# Tuning a nanobody against a head-tail adaptor protein

Target, the head-tail adaptor protein: MARLKEKHLPHRVDIVRLLGEGGEGELWSDPDTERPAYVEQKSRLVVDRRSTSSTSGQEITSTMFVVLLPTDDVQPRSRVTVFKGTPRERTAEVIDSAWFDYNARTPNHVELYLA

Starting nanobody, numbered sequentially along its chain: QVQLVESGGGPVEAGGSLRLSCAASGRDIDNYLIAWFRQAPGKEREFLSVLSMRYGTTSIADSVKGRFTMSRDPAKITVYLQMNGLKPEDTAVYYCAALKTKNDFYFDQAEEYDDWGQGTQVTVSS

Here is the predicted structure of the unmutated complex.
């Protein structure tokens, strides 16, 4: 089966994953640094999937699109740092995350829409 | 499915310490959260702490923060609950439990957990 390879992902991102929620707080990962990614600044209306957002379940504008390896599991409310070490460095919450499982000719990947 | 076996309970004097162990085995264990709960006689199960098997990070209930810590042995699939400054009100049966990660769950709700150990008794005397 075709798999998305690191060479198709020229950028690097840092990810802090939301792992779970409880009544007294959240469970977070340590930072997962230098993850291979394709980062694109583009605007799109997406449904806000964050559990704690005032706009949860509504369409809002995402301004940053990120493609990750299919092994990256990233839930809404997770935090992603793009363009680290540059003047355009930015940390944003994940609004929506989608897994893409195409056929054997198209690599599987993860897509993130950031706030 | 995960099999869980607790050990390390027993009698202890107030102010003392114990370390509980939970031996976890099963397919895809990295996709689970492991938690400690306790149940005193006549009370509901109380959430104490949770650990991600994949990432090793933990969360601790406010009621025991500063006294209890959760950890794991990176060479084995064993998780620990270190209990310091024990009080008579810590007397309970202590359980470990496993929750396969999914969307839309609360890790401090006992109903979310798929697999449970048989428990180990901790008795704190004054």
């Amino acid at each position: 089966m075709a798999r998305l390879k690191e060479k198709h992902l020229p950028h690097r991102v840092d990810i802090v994953r939301l792992l779970g929620e409880g009544g007294e707080g959240e469970l977070w990962s340590d930072p997962d640094t230098e993850r291979p990614a394709y980062v694109e600044q583009k605007s799109r209306l997406v449904v806000d999937r964050r559990s704690t957002s005032s706009t949860s379940g509504q369409e809002i504008t995402s301004t940053m699109f990120v493609v990750l390896l299919p092994t990256d599991d990233v839930q809404p409310r997770s935090r992603v740092t793009v363009f680290k070490g540059t003047p355009r460095e930015r940390t944003a919450e994940v609004i929506d995350s989608a897994w893409f499982d195409y056929n054997a000719r198209t690599p599987n990947h993860v897509e993130l829409y950031l706030a | 499915q995960v099999q869980l076996v607790e050990s390390g309970g027993g009698p202890v004097e107030a102010g003392g310490s114990l370390r509980l162990s939970c031996a976890a085995s099963g397919r895809d264990i990295d996709n689970y959260l492991i938690a400690w709960f306790r149940q005193a006689p006549g009370k509901e199960r109380e959430f104490l702490s949770v650990l991600s098997m994949r990432y090793g990070t933990t969360s601790i209930a406010d009621s025991v923060k500063g006294r209890f810590t959760m950890s794991r042995d990176p060479a084995k699939i064993t998780v620990y609950l270190q209990m310091n400054g024990l009080k008579p009100e810590d007397t309970a049966v202590y359980y470990c439990a496993a929750l396969k990660t999914k969307n839309d769950f609360y890790f401090d709700q006992a109903e979310e957990y798929d697999d449970w150990g048989q428990g180990t008794q901790v008795t704190v005397s004054s």

All structures and binding changes here are computed predictions, not measurements.

## CDR2 and the edges of the interface

As long as T57A/D104G is included, the binder is predicted to outbind the starting sequence. In CDR2, T57 hydrogen-bonds to the backbone of target W28 and touches target S29. Alanine gives these up to rest against target L27, a suitably nonpolar partner, while binder L33 loses that contact. Position 104 in CDR3 has no lasting contact before or after, though glycine may let the loop bend more freely. Neither substitution can be credited alone, and both enter the parent sequence, the best design so far.

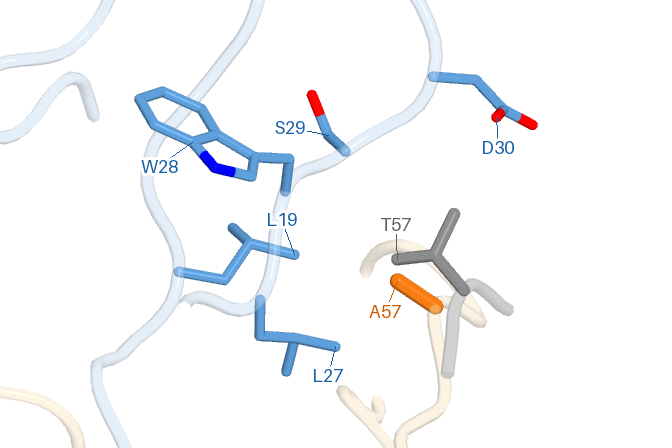
T57A is shown with the old side chain in gray, the new one in orange, and target L19, L27, W28, S29 and D30 in blue. Each close-up shows one of several predicted models, with close polar atoms joined by dashes; the discussion ignores those that don't recur across predictions.

K102R is predicted to be binding-neutral. In CDR3, K102 only grazes target Q75, whereas arginine forms a salt bridge with target D73 and leans on target W99. Nearby binder residues also gain contacts, but framework D62 loses its backbone hydrogen bond to target E24. The richer-looking interface brings no clear benefit, so the parent sequence stays.

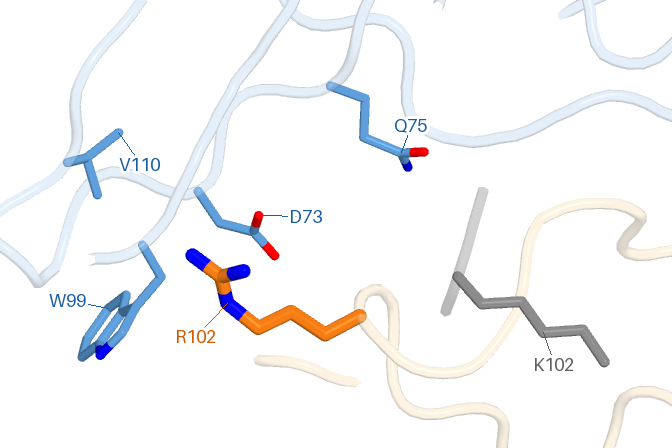
K102R is shown with target D73, Q75, W99 and V110.

Versus the parent sequence, the N31Y mutant is expected to be an equally good binder. N31 in CDR1 has no steady partner, and even tyrosine only brushes target D73. Binder R54 gains a hydrogen bond to the backbone of target T71, but position 31 seems too peripheral to matter much. N31 is retained.

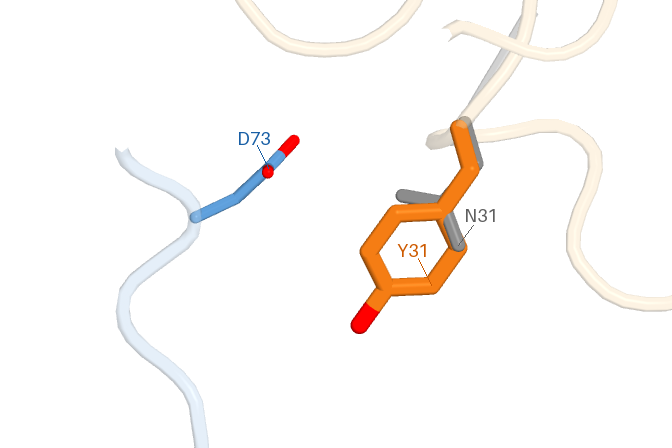
N31Y is shown with target D73.

With N31G/A57E/T58E/T101I included, the binder is predicted to fall far short of the parent sequence. The mutant cannot be placed reliably on the target, so its contacts are unknown. In the parent, binder A57 rests on target L27 and binder T58 grazes it. Negative charges beside that leucine are a plausible problem, though the substitutions cannot be separated. None is kept.

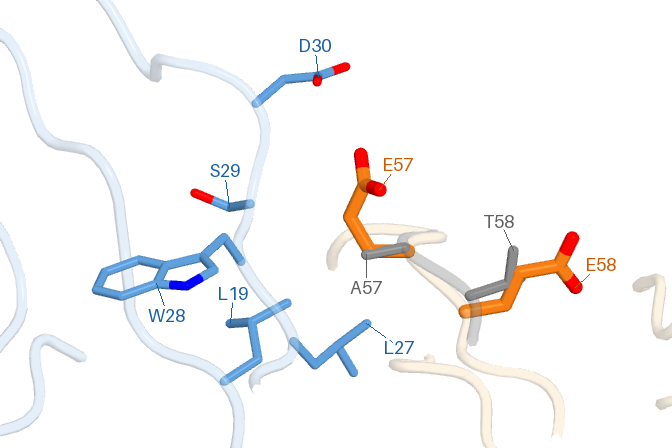
A57E/T58E is shown with target L19, L27, W28, S29 and D30.

## The aromatic residues of CDR2 and CDR3

Y55S/F105W is a large loss for predicted binding. Binder Y55 hydrogen-bonds to target R17 and lies across target R17, L19 and S29. Serine keeps only the S29 contact, and binder A57 leaves target L27. In CDR3, tryptophan extends the contact with target G20 to L18 and E21, hydrogen-bonding to the latter. Losing the tyrosine may outweigh these additions, or the bulky tryptophan may itself disturb the fit. The mutant is dropped.

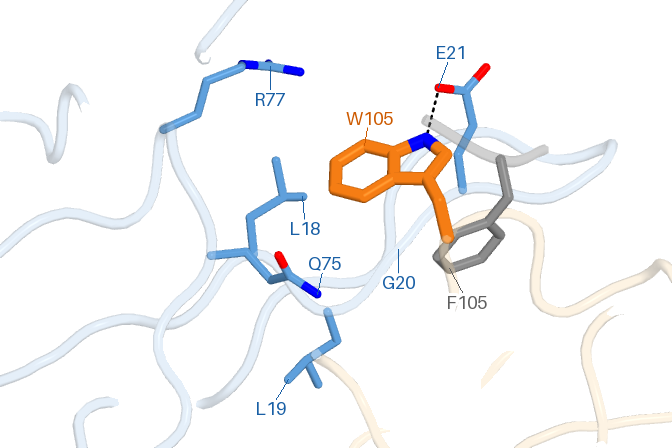
F105W is shown with target L18, L19, G20 and E21.

Versus the parent sequence, Y55F/F107A is modelled as a much weaker binder. No trustworthy bound arrangement emerges, but the parent shows what is removed. Y55F deletes the hydroxyl that can bond to target R17, and F107A strips away a ring covering target G20, E21, G22 and L27. Glycines leave their backbone exposed, a surface that a flat ring suits and alanine can hardly cover. Both aromatic residues stay as they were.

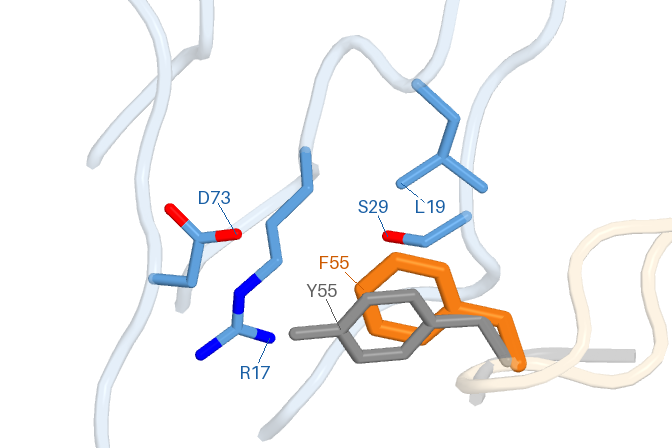
Y55F, laid onto the parent's pose, is shown with target R17, L19, S29 and D73.

As long as it carries Y55F/T58E/L99G/Y106G, the binder is expected to underperform the parent sequence. F55 keeps the ring contacts but loses the hydrogen bond to target R17. G106 scarcely reaches target E21, where tyrosine had rested, and binder F105 and F107 slip off target G20 and G22, respectively. Position 58 still grazes target L27, and position 99 remains unengaged. New contacts from binder L33, F47 and T101 apparently fail to compensate, and the set is discarded.

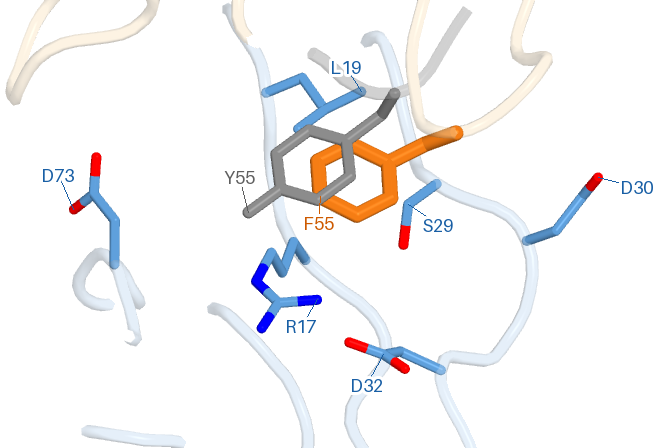
Y55F is shown with target R17, L19, S29 and D30.

F105L is a predicted gain for binding. Leucine keeps the contact with target G20, and its backbone now hydrogen-bonds to that of target E21. The smaller side chain may help CDR3 settle along this strand. The same bond appears in the K102R and Y55S/F105W mutants, however, so it does not guarantee improvement. F105L joins the parent sequence.

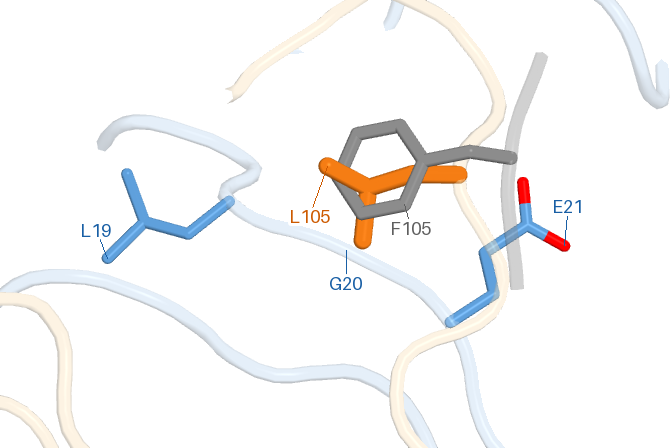
F105L is shown with target L19, G20 and E21.

Versus this new parent, G104A/L105P/F107I/D108G is predicted to be the weaker binder. The backbone pairing with target E21 survives, A104 reaches target E21 and Q75, and P105 adds target L19. Yet I107 packs only against target G20, and G108 gives up both the contact with target G22 and the hydrogen bond to the backbone of target G23. Uncovering this glycine-rich stretch probably costs more than the additions return. The parent is unchanged.

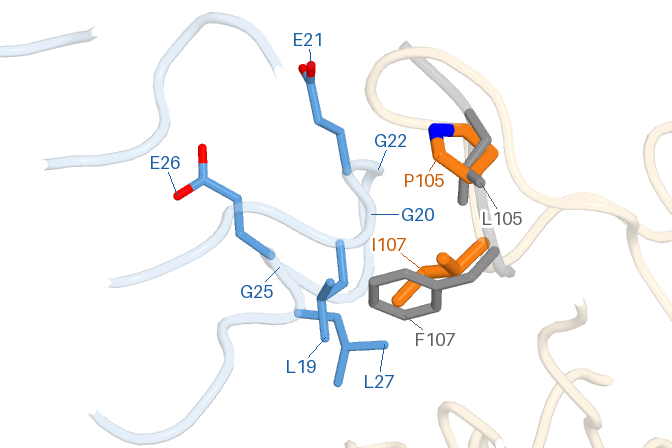
L105P/F107I is shown with target L19, G20, E21, G22, E26 and L27.

With Y55S/K102T/Y106R/D108N in place, the binder is expected to trail the parent sequence by a wide margin. Its position on the target is too uncertain to read contacts from. Y55S again removes the ring lying on target R17 and L19, which makes it a suspect, but the side chains facing target E21, G22 and G23 change too. Nothing carries forward.

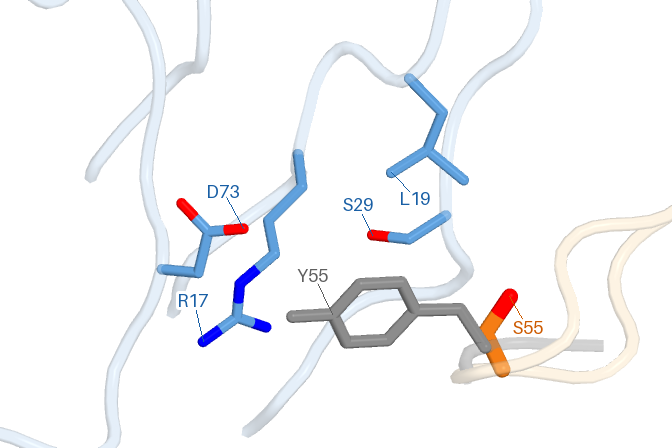
Y55S, laid onto the parent's pose, is shown with target R17, L19, S29 and D73.

## Around target L19 and L27

A57P is a loss for computed binding. Proline keeps alanine's contact with target L27 and adds target L19 and W28. Elsewhere, binder N103 reaches target P76, while binder D62 loses its backbone hydrogen bond to target E24. Proline restricts the backbone and lacks an amide hydrogen, so strain in CDR2 may outweigh the extra packing. A57 stays.

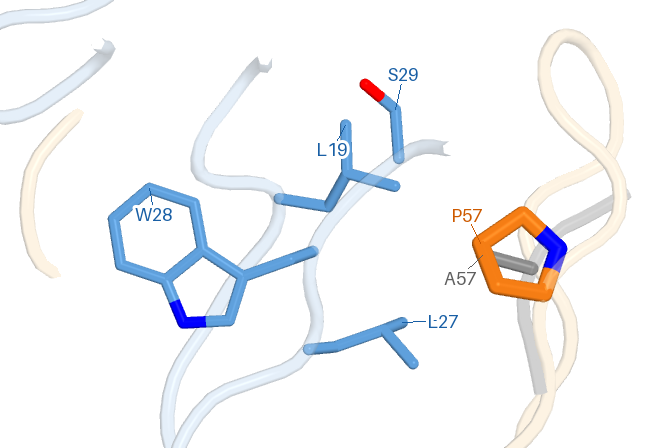
A57P is shown with target L19, L27, W28 and S29.

Versus the parent sequence, L99V/T101I/K102R/Y106R is predicted to be the stronger binder. T101 has no steady partner in the parent, whereas isoleucine sits against target L19 and Q75. Binder N103 now touches target P76 and hydrogen-bonds to the backbone of target R49 and, through its own backbone, to target Q75. V99 stays out of contact, and R102 only grazes target Q75, without its earlier salt bridge. R106 loosens the contact with target E21, and binder L105 stops packing against target G20. The nonpolar fit of I101 and the anchoring of N103 are plausible causes, though neither is isolated. All four substitutions enter the parent sequence.

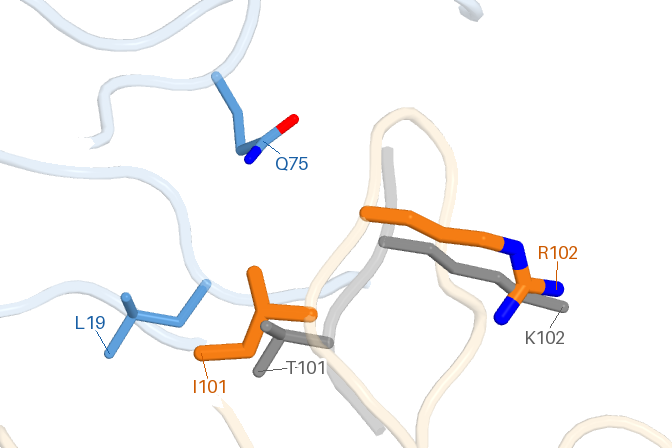
T101I/K102R is shown with target L19 and Q75.

## CDR3 beside target E21, R49 and Q75

As long as R106S is the only change, the binder is expected to track the parent sequence closely. Arginine and serine both merely skim target E21, suggesting that a positive charge here adds little despite the nearby acid. R106 remains.

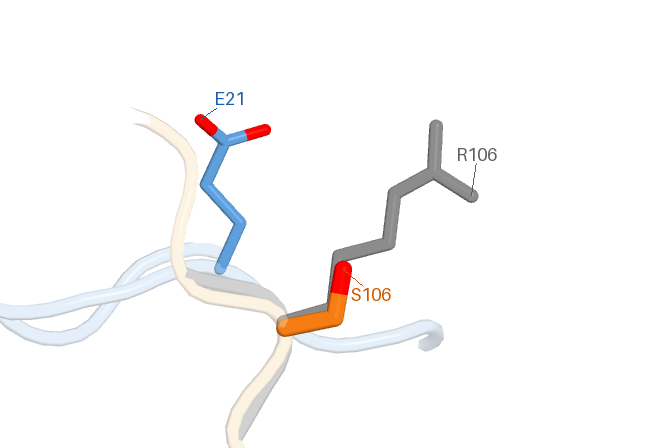
R106S is shown with target E21.

N103R is a predicted loss for binding. Arginine still touches target P76 but loses asparagine's hydrogen bonds to target R49 and Q75, and binder I101 pulls away from that glutamine. It also brings a positive charge close to target R49. Repulsion and lost bonds probably both contribute, and N103 is kept.

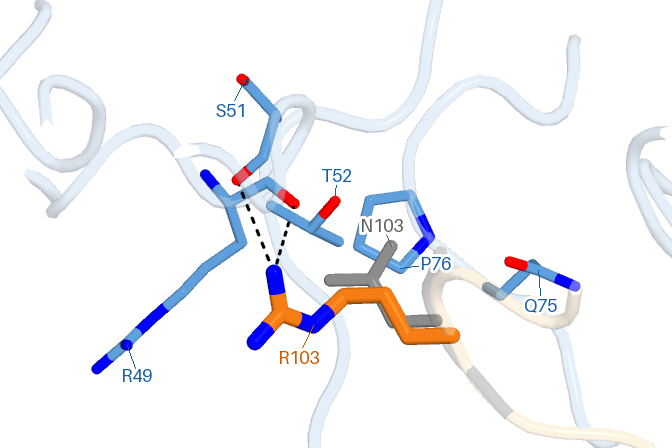
N103R is shown with target R49, S51, Q75 and P76.

Versus the parent sequence, A57M/N103H/G104D/R106K is modelled as the weaker binder. H103 preserves asparagine's hydrogen bonds, M57 adds a contact with target D30, and K106 forms a salt bridge with target E21. D104 bonds to target S51 but places a negative charge near target E21, which glycine only brushes. Binder Y55 and I101 also lose their packing against target R17 and Q75, respectively. The like charges and loosened anchors may explain the result, and the mutant is set aside.

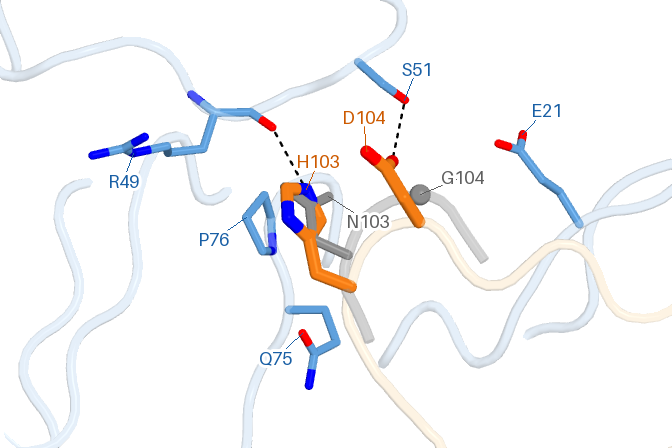
N103H/G104D is shown with target E21, R49, S51, Q75 and P76.

## CDR2 beside target R17

With Y55P included, the binder is predicted to underperform the parent sequence. Proline makes a backbone hydrogen bond with target D30 but abandons all of tyrosine's contacts with target R17, L19 and S29. Binder L33 picks up target L19, while binder R54 moves against target R17, pairing like charges. These look like poor replacements for the ring and its hydroxyl, so Y55 stays.

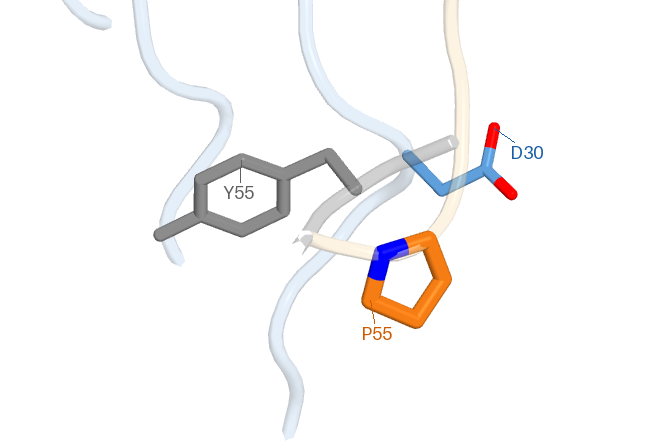
Y55P is shown with target D30, with the old binder laid onto the new pose.

## The whole interface

The best design carries T57A/L99V/T101I/K102R/D104G/F105L/Y106R. It is predicted to bind far better than the starting nanobody, and its interface is modelled with confidence.

Final sequence: QVQLVESGGGPVEAGGSLRLSCAASGRDIDNYLIAWFRQAPGKEREFLSVLSMRYGATSIADSVKGRFTMSRDPAKITVYLQMNGLKPEDTAVYYCAAVKIRNGLRFDQAEEYDDWGQGTQVTVSS

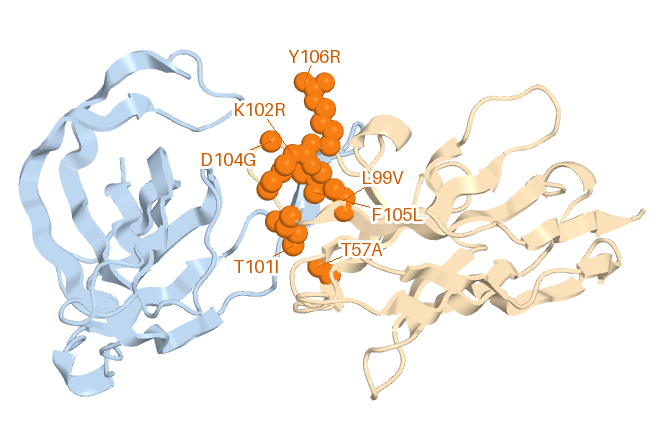
The final complex is shown with the target in pale blue, the binder in pale orange, and the side chains that differ from the start as orange spheres.

In CDR2, the predictions favor tyrosine at 55, whose ring and hydroxyl suit target R17, L19 and S29, and a small alanine at 57 against target L27.

In CDR3, they favor backbone pairing with target E21 through leucine at 105 and phenylalanine at 107, whose ring covers target G20 to G22 and L27. Aspartate at 108 holds the backbone of target G23. Nonpolar isoleucine at 101 meets target L19, and neutral, polar asparagine at 103 engages target R49, Q75 and P76. The preferences at 101, 107 and 108 rest on combined substitutions and are less certain. Binder positions 31, 102 and 106 tolerate the single changes tried.

The predictions disfavor proline at binder position 55 or 57 and arginine at 103, beside target R49. Combined mutants also caution against removing the ring at 55 or 107, and against acidic residues facing target L27 or E21. Extra contacts at the edges do not appear to make up for losing these central ones.